The target is a DUF2922 family protein from Bacillota, or possibly one domain of that protein. Its binding site comprises a β-strand and a helix, together with nearby loops and part of a second strand.

Target sequence: MKVLELKFDTEIGKIVTISISDPKPNLTPDQIKTAMTAIIDSDVFHKEGYKFTAINQARIVARDVTEFDLMS

Starting binder, a 126-residue nanobody (VHH): QVQLVETGGGLVQPGGSLRLSCTASGFNFRVYVMNWVRQAPGKGLEWLSGIFGLLDTTYYADSVKGRFTISRDNAKNTLYLQMNSLQPDDTAVYFCAKERDLYDIMGGSLDDLGYWGQGTQVTVSS

Predicted structure:
Amino acid sequence: MKVLELKFDTEIGKIVTISISDPKPNLTPDQIKTAMTAIIDSDVFHKEGYKFTAINQARIVARDVTEFDLMS
Amino acid sequence: QVQLVETGGGLVQPGGSLRLSCTASGFNFRVYVMNWVRQAPGKGLEWLSGIFGLLDTTYYADSVKGRFTISRDNAKNTLYLQMNSLQPDDTAVYFCAKERDLYDIMGGSLDDLGYWGQGTQVTVSS
């Protein structure tokens, strides 16, 4: 499973992340930047009530888990 | 002021297709996750599909995956649901809904839907 993390500066000085589960493959940096810029330029708020002010970072995070059976 | 208006419901035969539209106003349509939800007679609300249009990311409930397709036209502020292979079990009032705020995007949550249309009736019957 992959998660696209969009990280933003906010008006209160915190860096916050919007996580997108199972993002489309083949997203380009330009598409991601365009989407993040649209969020910043709109009158939209994070769930905690503050505005996004600038792009900080974007990354894809993939997690692999191996579980060992310890109950035999 | 957020307004959502669904159209395109009606009577359709089993196996048929129908396309629902939802016209949105009063908010920046392109940046919010938009969703379709239905309520069958005598049943609770069932989340069906959601779209984050800025990155073309779509989510579907297992019950409709492969038969329904969510899409949007940002120039017209319109959300769509293409419904194929309709069966009597798909009979319901269909709502479009807007998430209240922008936050983590994973689909499937009714609790975060703050604004709803009045719904459009879809009836699948011979």

All structures and binding effects described here are computed, not measured. Residues are numbered sequentially along each chain rather than by an antibody scheme. Every mutation is in the binder, and each variant is made from, and compared with, the best design so far, termed the parent sequence.

If the binder undergoes p.Leu54Phe and p.Thr57Tyr, both in CDR2, its complex with the target is predicted to form far less readily. In the parent sequence, Leu54 rests on target helix residues Ala35, Ala38 and Ile39, and Thr57 meets target Ile20. The variant cannot be placed reliably on the target. Two aromatic rings may crowd this region, although their effects are not separated.

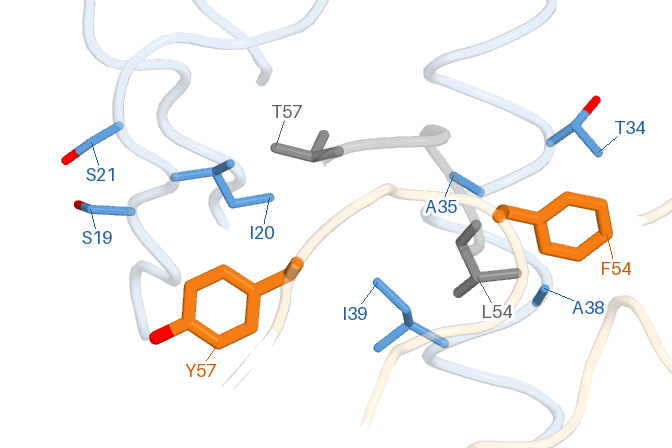
Mutations p.Leu54Phe and p.Thr57Tyr near target Ile20, Ala35, Ala38 and Ile39, with old side chains gray, new ones orange and target residues blue. Only one of the repeated predictions is pictured each time, with dashes for its possible hydrogen bonds; the text goes by what most predictions agree on, which may be fewer bonds.

The CDR3 pair p.Leu102Ile and p.Asp104Glu yields a binder computed to be roughly equivalent to the parent sequence. Leu102 contacts target Ile18, Ile39 and Val44 and shares a backbone hydrogen bond with target Phe45, whereas Ile102 only grazes Phe45. Glu104 loses the hydrogen bond that Asp104 makes to the target Ser19 backbone. Binder Tyr103 gains a backbone bond to that serine, which may compensate.

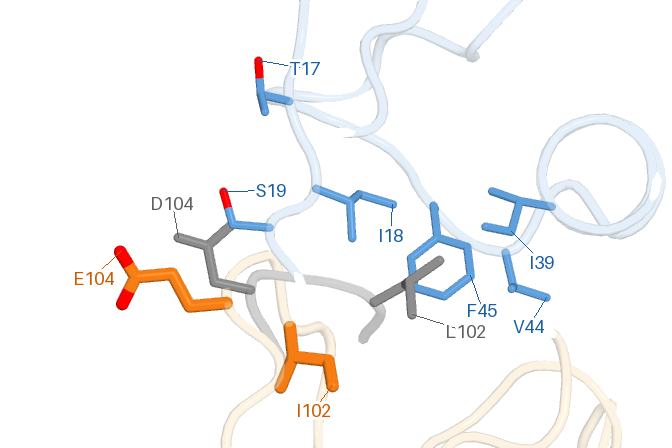
Mutations p.Leu102Ile and p.Asp104Glu with target Ile18, Ser19, Ile39, Val44 and Phe45.

Placed alone in the parent sequence, p.Asp104Thr leaves predicted binding about where it was. Thr104 makes only marginal contact with target Ser19, and binder Tyr103 again picks up a backbone hydrogen bond there. The aspartate thus appears dispensable, and the starting design remains the parent sequence.

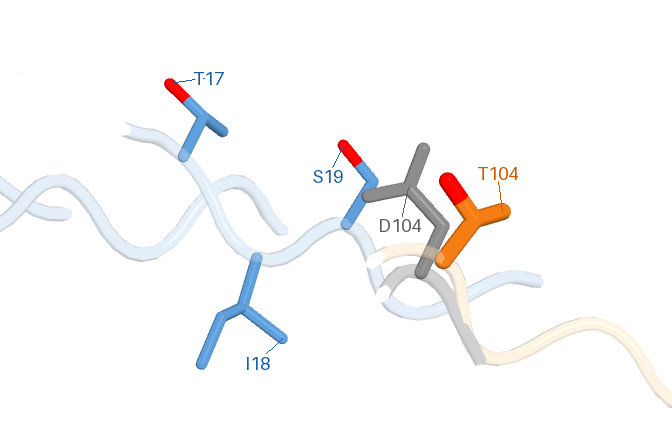
Mutation p.Asp104Thr beside target Thr17, Ile18 and Ser19.

As far as modelled binding goes, p.Phe52Trp in CDR2 with p.Asp104Arg in CDR3 is beneficial. Binder Phe52 contacts only target Ile20, while the larger Trp52 also reaches Ile39, bridging strand and helix. Arg104 merely brushes target Ser19. Binder Leu55, Leu102 and Tyr103 gain packing against target Gln31, Phe45 and Val16, respectively, while binder Asn28, Tyr32 and Leu54 lose it against target Ser42, Val44 and Ala38. Fuller hydrophobic coverage by the indole is a plausible explanation, but neither mutation is tested alone. Both are carried forward.

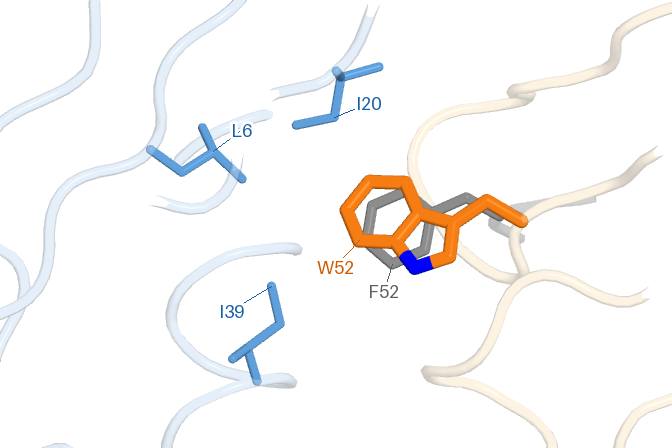
Mutation p.Phe52Trp with target Leu6, Ile20 and Ile39.

With p.Leu55Val and p.Arg104Ser, the variant is expected to be a far poorer binder than the new parent sequence. Leu55, in CDR2, lies against target Leu27, Gln31 and Ala35, whereas Arg104 hardly engages the target. No dependable bound arrangement emerges. The shorter, β-branched valine may fail to reach this patch, though a contribution from the serine is not excluded.

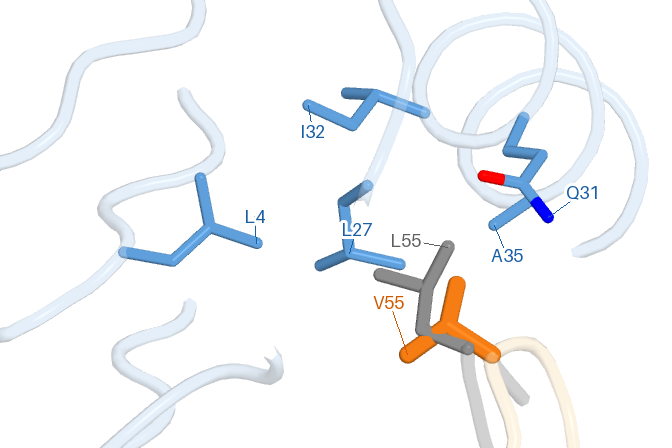
Mutation p.Leu55Val with target Leu27, Gln31, Ile32 and Ala35.

If the binder acquires p.Val31Leu in CDR1 and p.Ile105His in CDR3, the complex is predicted to form much less readily. Ile105 lies along target Ile18, Ser19 and Ile20 and makes backbone hydrogen bonds with Ser19 and Ser21; the more polar histidine retains only the Ser19 bond. Binder Tyr103 also loses target Phe45. Leu31 keeps target Val44 and adds Ile39 and Ser42, but these gains apparently do not offset the losses along the strand.

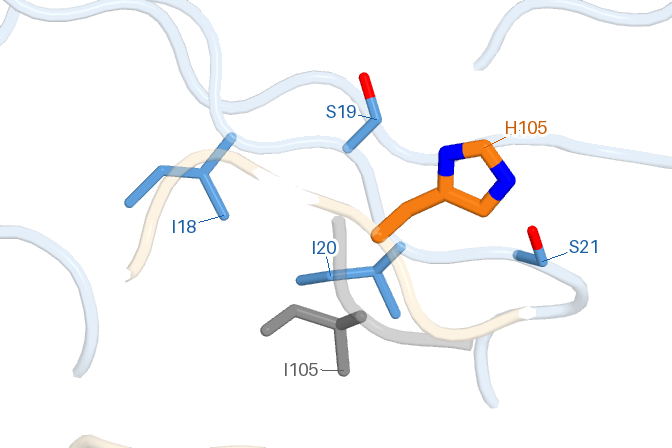
Mutation p.Ile105His along target Ile18, Ser19, Ile20 and Ser21.

Applying p.Val31His and p.Leu55Gln yields what is computed to be a far looser binder. Val31 normally meets target Val44, and Leu55 the patch around target Leu27. The variant has no reliable placement, so its contacts are unknown. Both mutations put polar groups at largely nonpolar contacts, and either could be responsible.

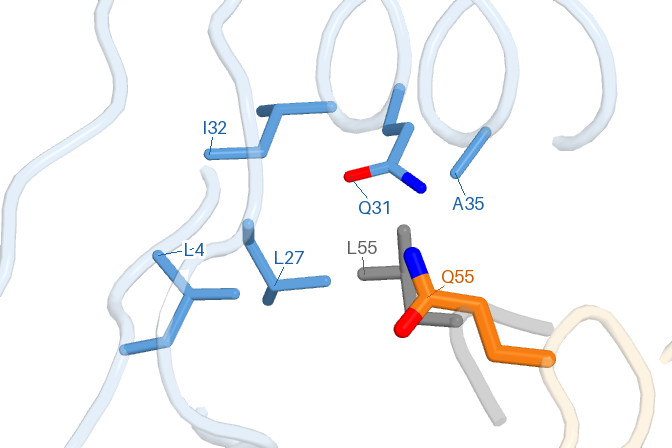
Mutation p.Leu55Gln, laid onto the pose of the parent sequence, near target Leu27, Gln31 and Ala35.

Introducing p.Ile105Pro causes a large unfavorable shift in predicted binding. Pro105 only skims target Ser19, giving up the isoleucine's packing and both backbone hydrogen bonds. Proline lacks an amide hydrogen and restricts the backbone, which probably prevents pairing with the target strand. Binder Trp52 gains target Leu6, but binder Val31, Leu102 and Tyr103 lose target Val44, Phe45 and Val16, respectively.

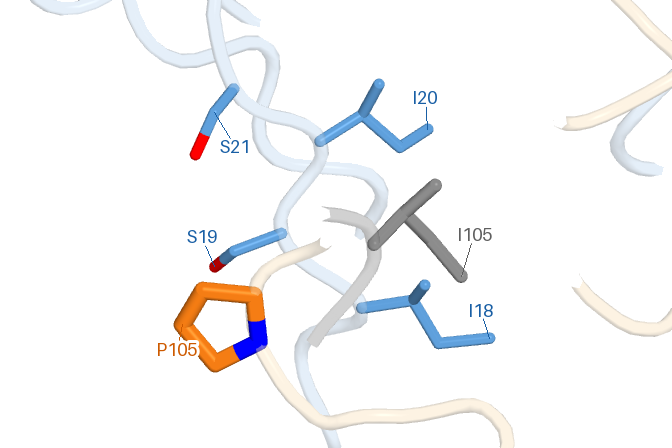
Mutation p.Ile105Pro along target Ile18, Ser19, Ile20 and Ser21.

For computed binding, p.Tyr59Ser in CDR2 with p.Tyr103Arg in CDR3 is strongly detrimental. Tyr59 leans on target Ser21 and hydrogen-bonds to its backbone, while the short Ser59 makes no lasting contact. Arg103 keeps the backbone bond to target Ser19 but not the tyrosine's packing against Val16 and Phe45. Binder Tyr32 regains target Val44, whereas binder Asp56 and Ile105 lose packing against target Lys24 and Ser19. At least one of the two rings appears to matter.

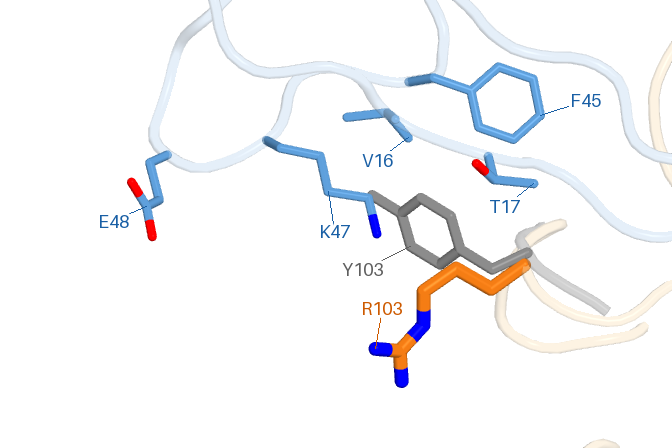
Mutation p.Tyr103Arg with target Val16, Phe45 and Lys47.

A variant carrying p.Asn28His in CDR1 and p.Leu55Met is expected to bind far more poorly than the parent sequence. Asn28 contacts target Val44, and Leu55 sits between target Leu27 and the helix. The variant's binding mode is unresolved. Methionine preserves hydrophobicity, so any part it plays may reflect its flexibility and unbranched shape.

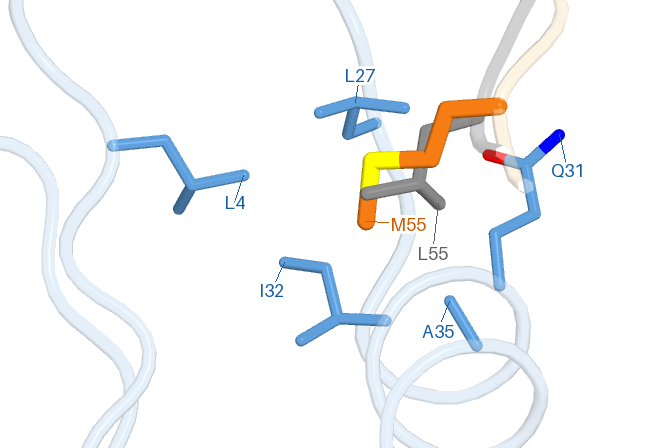
Mutation p.Leu55Met with target Leu27, Gln31 and Ala35.

If the binder undergoes p.Leu54Asp alone, the complex is predicted to form far less readily. Leu54 covers target Ala35 and Ile39, and no trustworthy complex is obtained with aspartate. A carboxylate would probably have to shed water against this nonpolar helix face without finding a compensating partner.

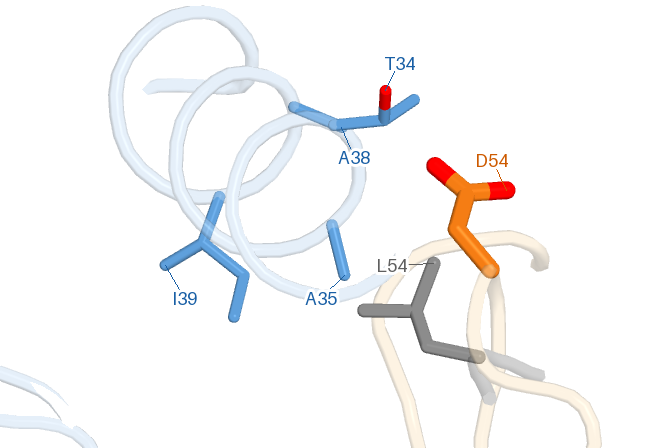
Mutation p.Leu54Asp facing target Ala35, Ala38 and Ile39.

The single mutation p.Val31Ile yields a binder modelled as about equivalent to the parent sequence. Val31 contacts target Val44, whereas Ile31 contacts Ser42. This position seems to accommodate a slightly larger aliphatic side chain by trading one contact for another. The mutation is not retained.

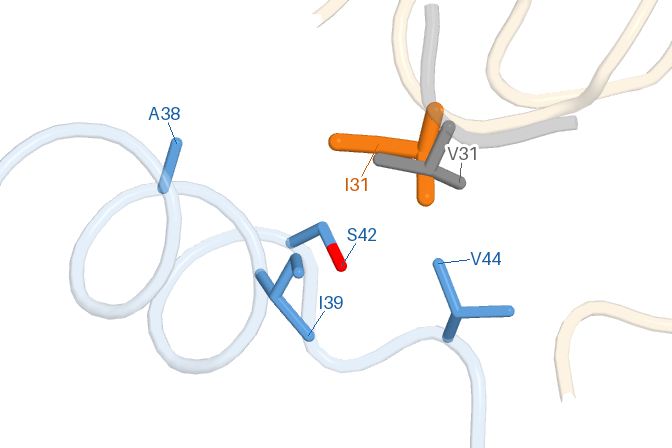
Mutation p.Val31Ile with target Ala38, Ile39, Ser42 and Val44.

Placed in the parent sequence, p.Leu55Ser shifts predicted binding sharply for the worse. The leucine's contacts with target Leu27, Gln31 and Ala35 give way to an undefined binding mode. This variant isolates position 55, and suggests that a small polar side chain cannot replace the nonpolar surface that leucine buries.

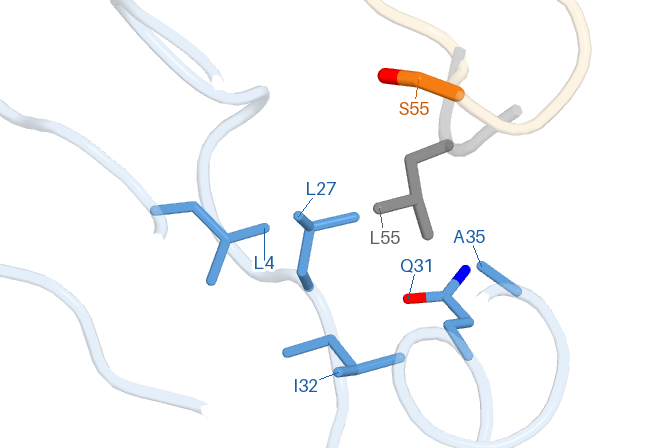
Mutation p.Leu55Ser, laid onto the pose of the parent sequence, near target Leu27, Gln31 and Ala35.

As far as modelled binding goes, p.Trp52Met with p.Met106Asn in CDR3 is highly detrimental. Trp52 spans target Ile20 and Ile39, while Met106 only grazes target Ser21. The variant cannot be positioned with confidence. Loss of the broad, rigid indole is the likelier cause, although the pair does not establish this.

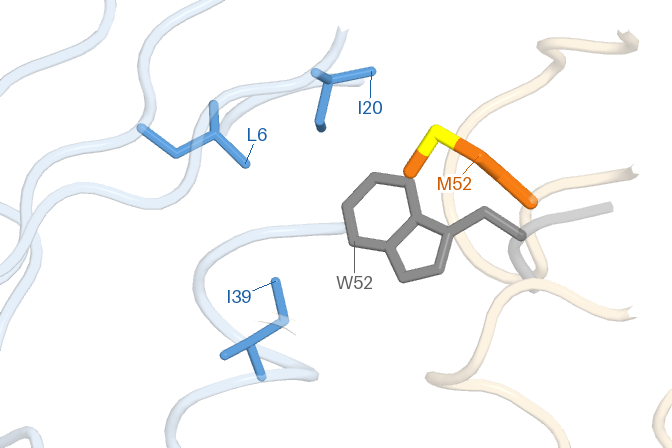
Mutation p.Trp52Met with target Leu6, Ile20 and Ile39.

With p.Leu55Met and p.Ile105Leu, the binder is expected to be far poorer than the parent sequence. The original residues engage the target helix and strand, respectively, and their replacement leaves no well-defined complex. Both changes conserve hydrophobicity, which suggests that side-chain shape matters at one or both positions.

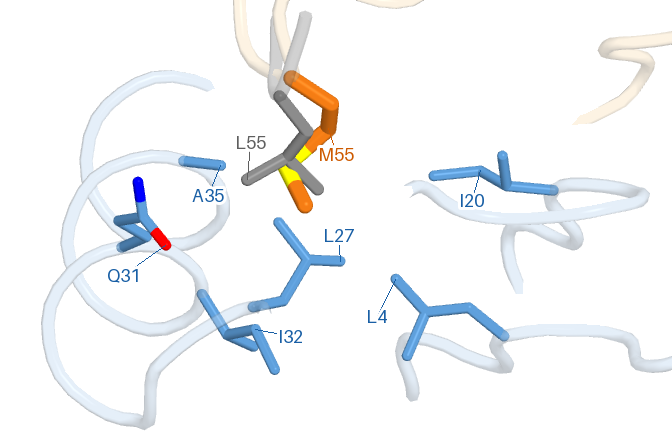
Mutation p.Leu55Met with target Ile20, Leu27, Gln31 and Ala35.

If the binder undergoes p.Leu102Ile alone, its complex is predicted to form more readily. Leu102 contacts target Val44 and Phe45; Ile102 keeps Val44 and exchanges Phe45 for target Ile18 and target Phe52. Binder Val31 also gains target Ile39. The β-branched isomer may fit this hydrophobic cluster better. It was neutral alongside p.Asp104Glu in the starting design, so the benefit appears to depend on the surrounding sequence. This variant becomes the parent sequence.

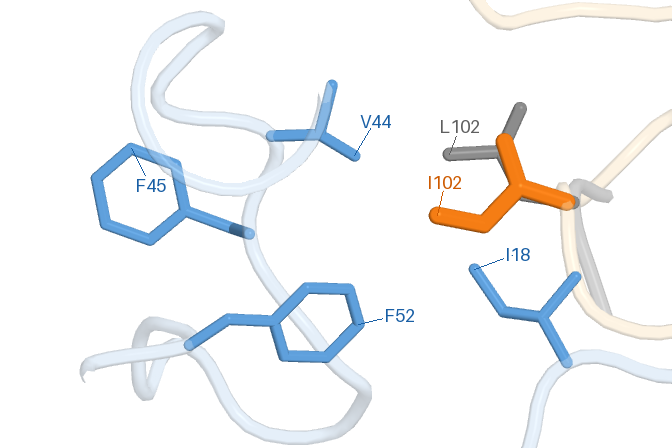
Mutation p.Leu102Ile among target Ile18, Val44, Phe45 and Phe52.

Applied to this binder, p.Asn28Thr and p.Leu55Gln yield much looser computed binding. Asn28 makes only glancing contact with target Ser42 and Val44, while Leu55 still rests on target Leu27, Gln31 and Ala35. No credible bound orientation is found. The polar glutamine is the more probable cause, consistent with the other substitutions of Leu55.

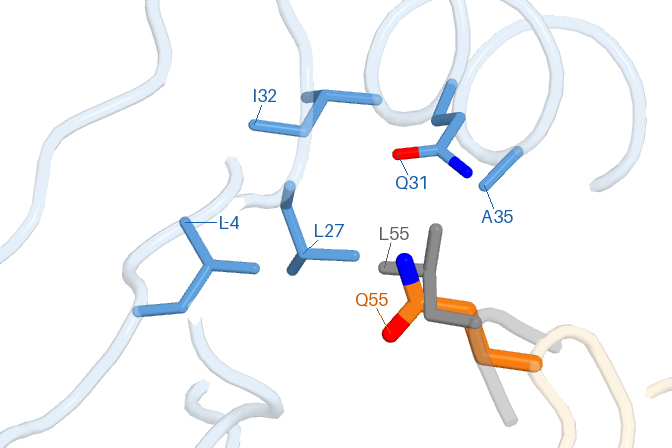
Mutation p.Leu55Gln, laid onto the pose of the parent sequence, with target Leu27, Gln31 and Ala35.

Together, the CDR3 mutations p.Glu99His and p.Met106Ser favorably shift predicted binding. Neither Glu99 nor His99 contacts the target consistently, Met106 and Ser106 both merely brush target Ser21, and binder Ile102 loses target Ile18. The contacts do not explain the gain, and it cannot be assigned to either mutation. Both are retained.

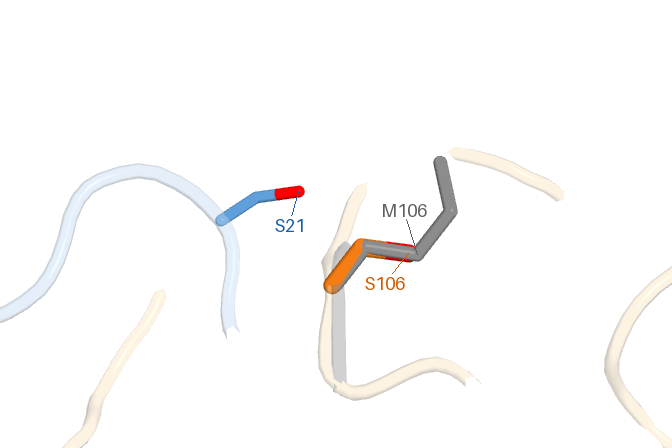
Mutation p.Met106Ser beside target Ser21.

The best design overall carries p.Phe52Trp, p.Glu99His, p.Leu102Ile, p.Asp104Arg and p.Met106Ser. It is predicted to bind far better than the starting design, and its interface is modelled with confidence.

Final sequence: QVQLVETGGGLVQPGGSLRLSCTASGFNFRVYVMNWVRQAPGKGLEWLSGIWGLLDTTYYADSVKGRFTISRDNAKNTLYLQMNSLQPDDTAVYFCAKHRDIYRISGGSLDDLGYWGQGTQVTVSS

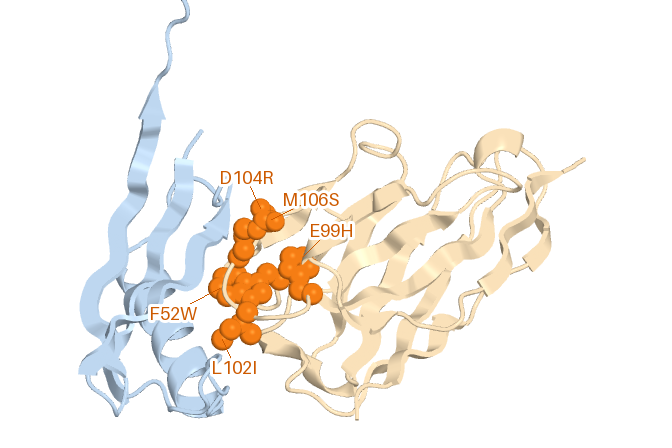
The whole final complex, with the target pale blue, the binder pale orange and side chains that differ from the start as orange spheres.

The predictions favor a binder that pairs its CDR3 backbone with the target strand and covers the adjacent nonpolar surface with closely fitting side chains. In CDR3, Ile105 lies over target Ile18 to Ile20 and bonds to the backbone of Ser19 and Ser21. Binder Tyr103 adds a backbone bond to target Ser19 and packs against Val16 and His46, while binder Ile102 meets target Val44 and Phe52. In CDR2, the favored side chains are a large aromatic at position 52, bridging target Ile20 and Ile39, and leucines at 54 and 55 against the helix. Polar contacts accompany this core: binder Asp56 forms a salt bridge with target Lys24, and binder Asn28 and Tyr59 hydrogen-bond to the target backbone at Ser42 and Ser21, although none is tested alone.

Binder position 104 accepts varied side chains, and position 31 accepts valine or isoleucine. The predictions most directly disfavor an acidic residue at 54, a small polar residue at 55 and proline at 105. Every variant replacing Trp52, Leu54, Leu55 or Ile105 is predicted to bind far worse, even when the changes are conservative, as is the variant lacking both Tyr59 and Tyr103. Although most of these carry two mutations, the predictions favor preserving both the shape and the hydrophobic character of this core.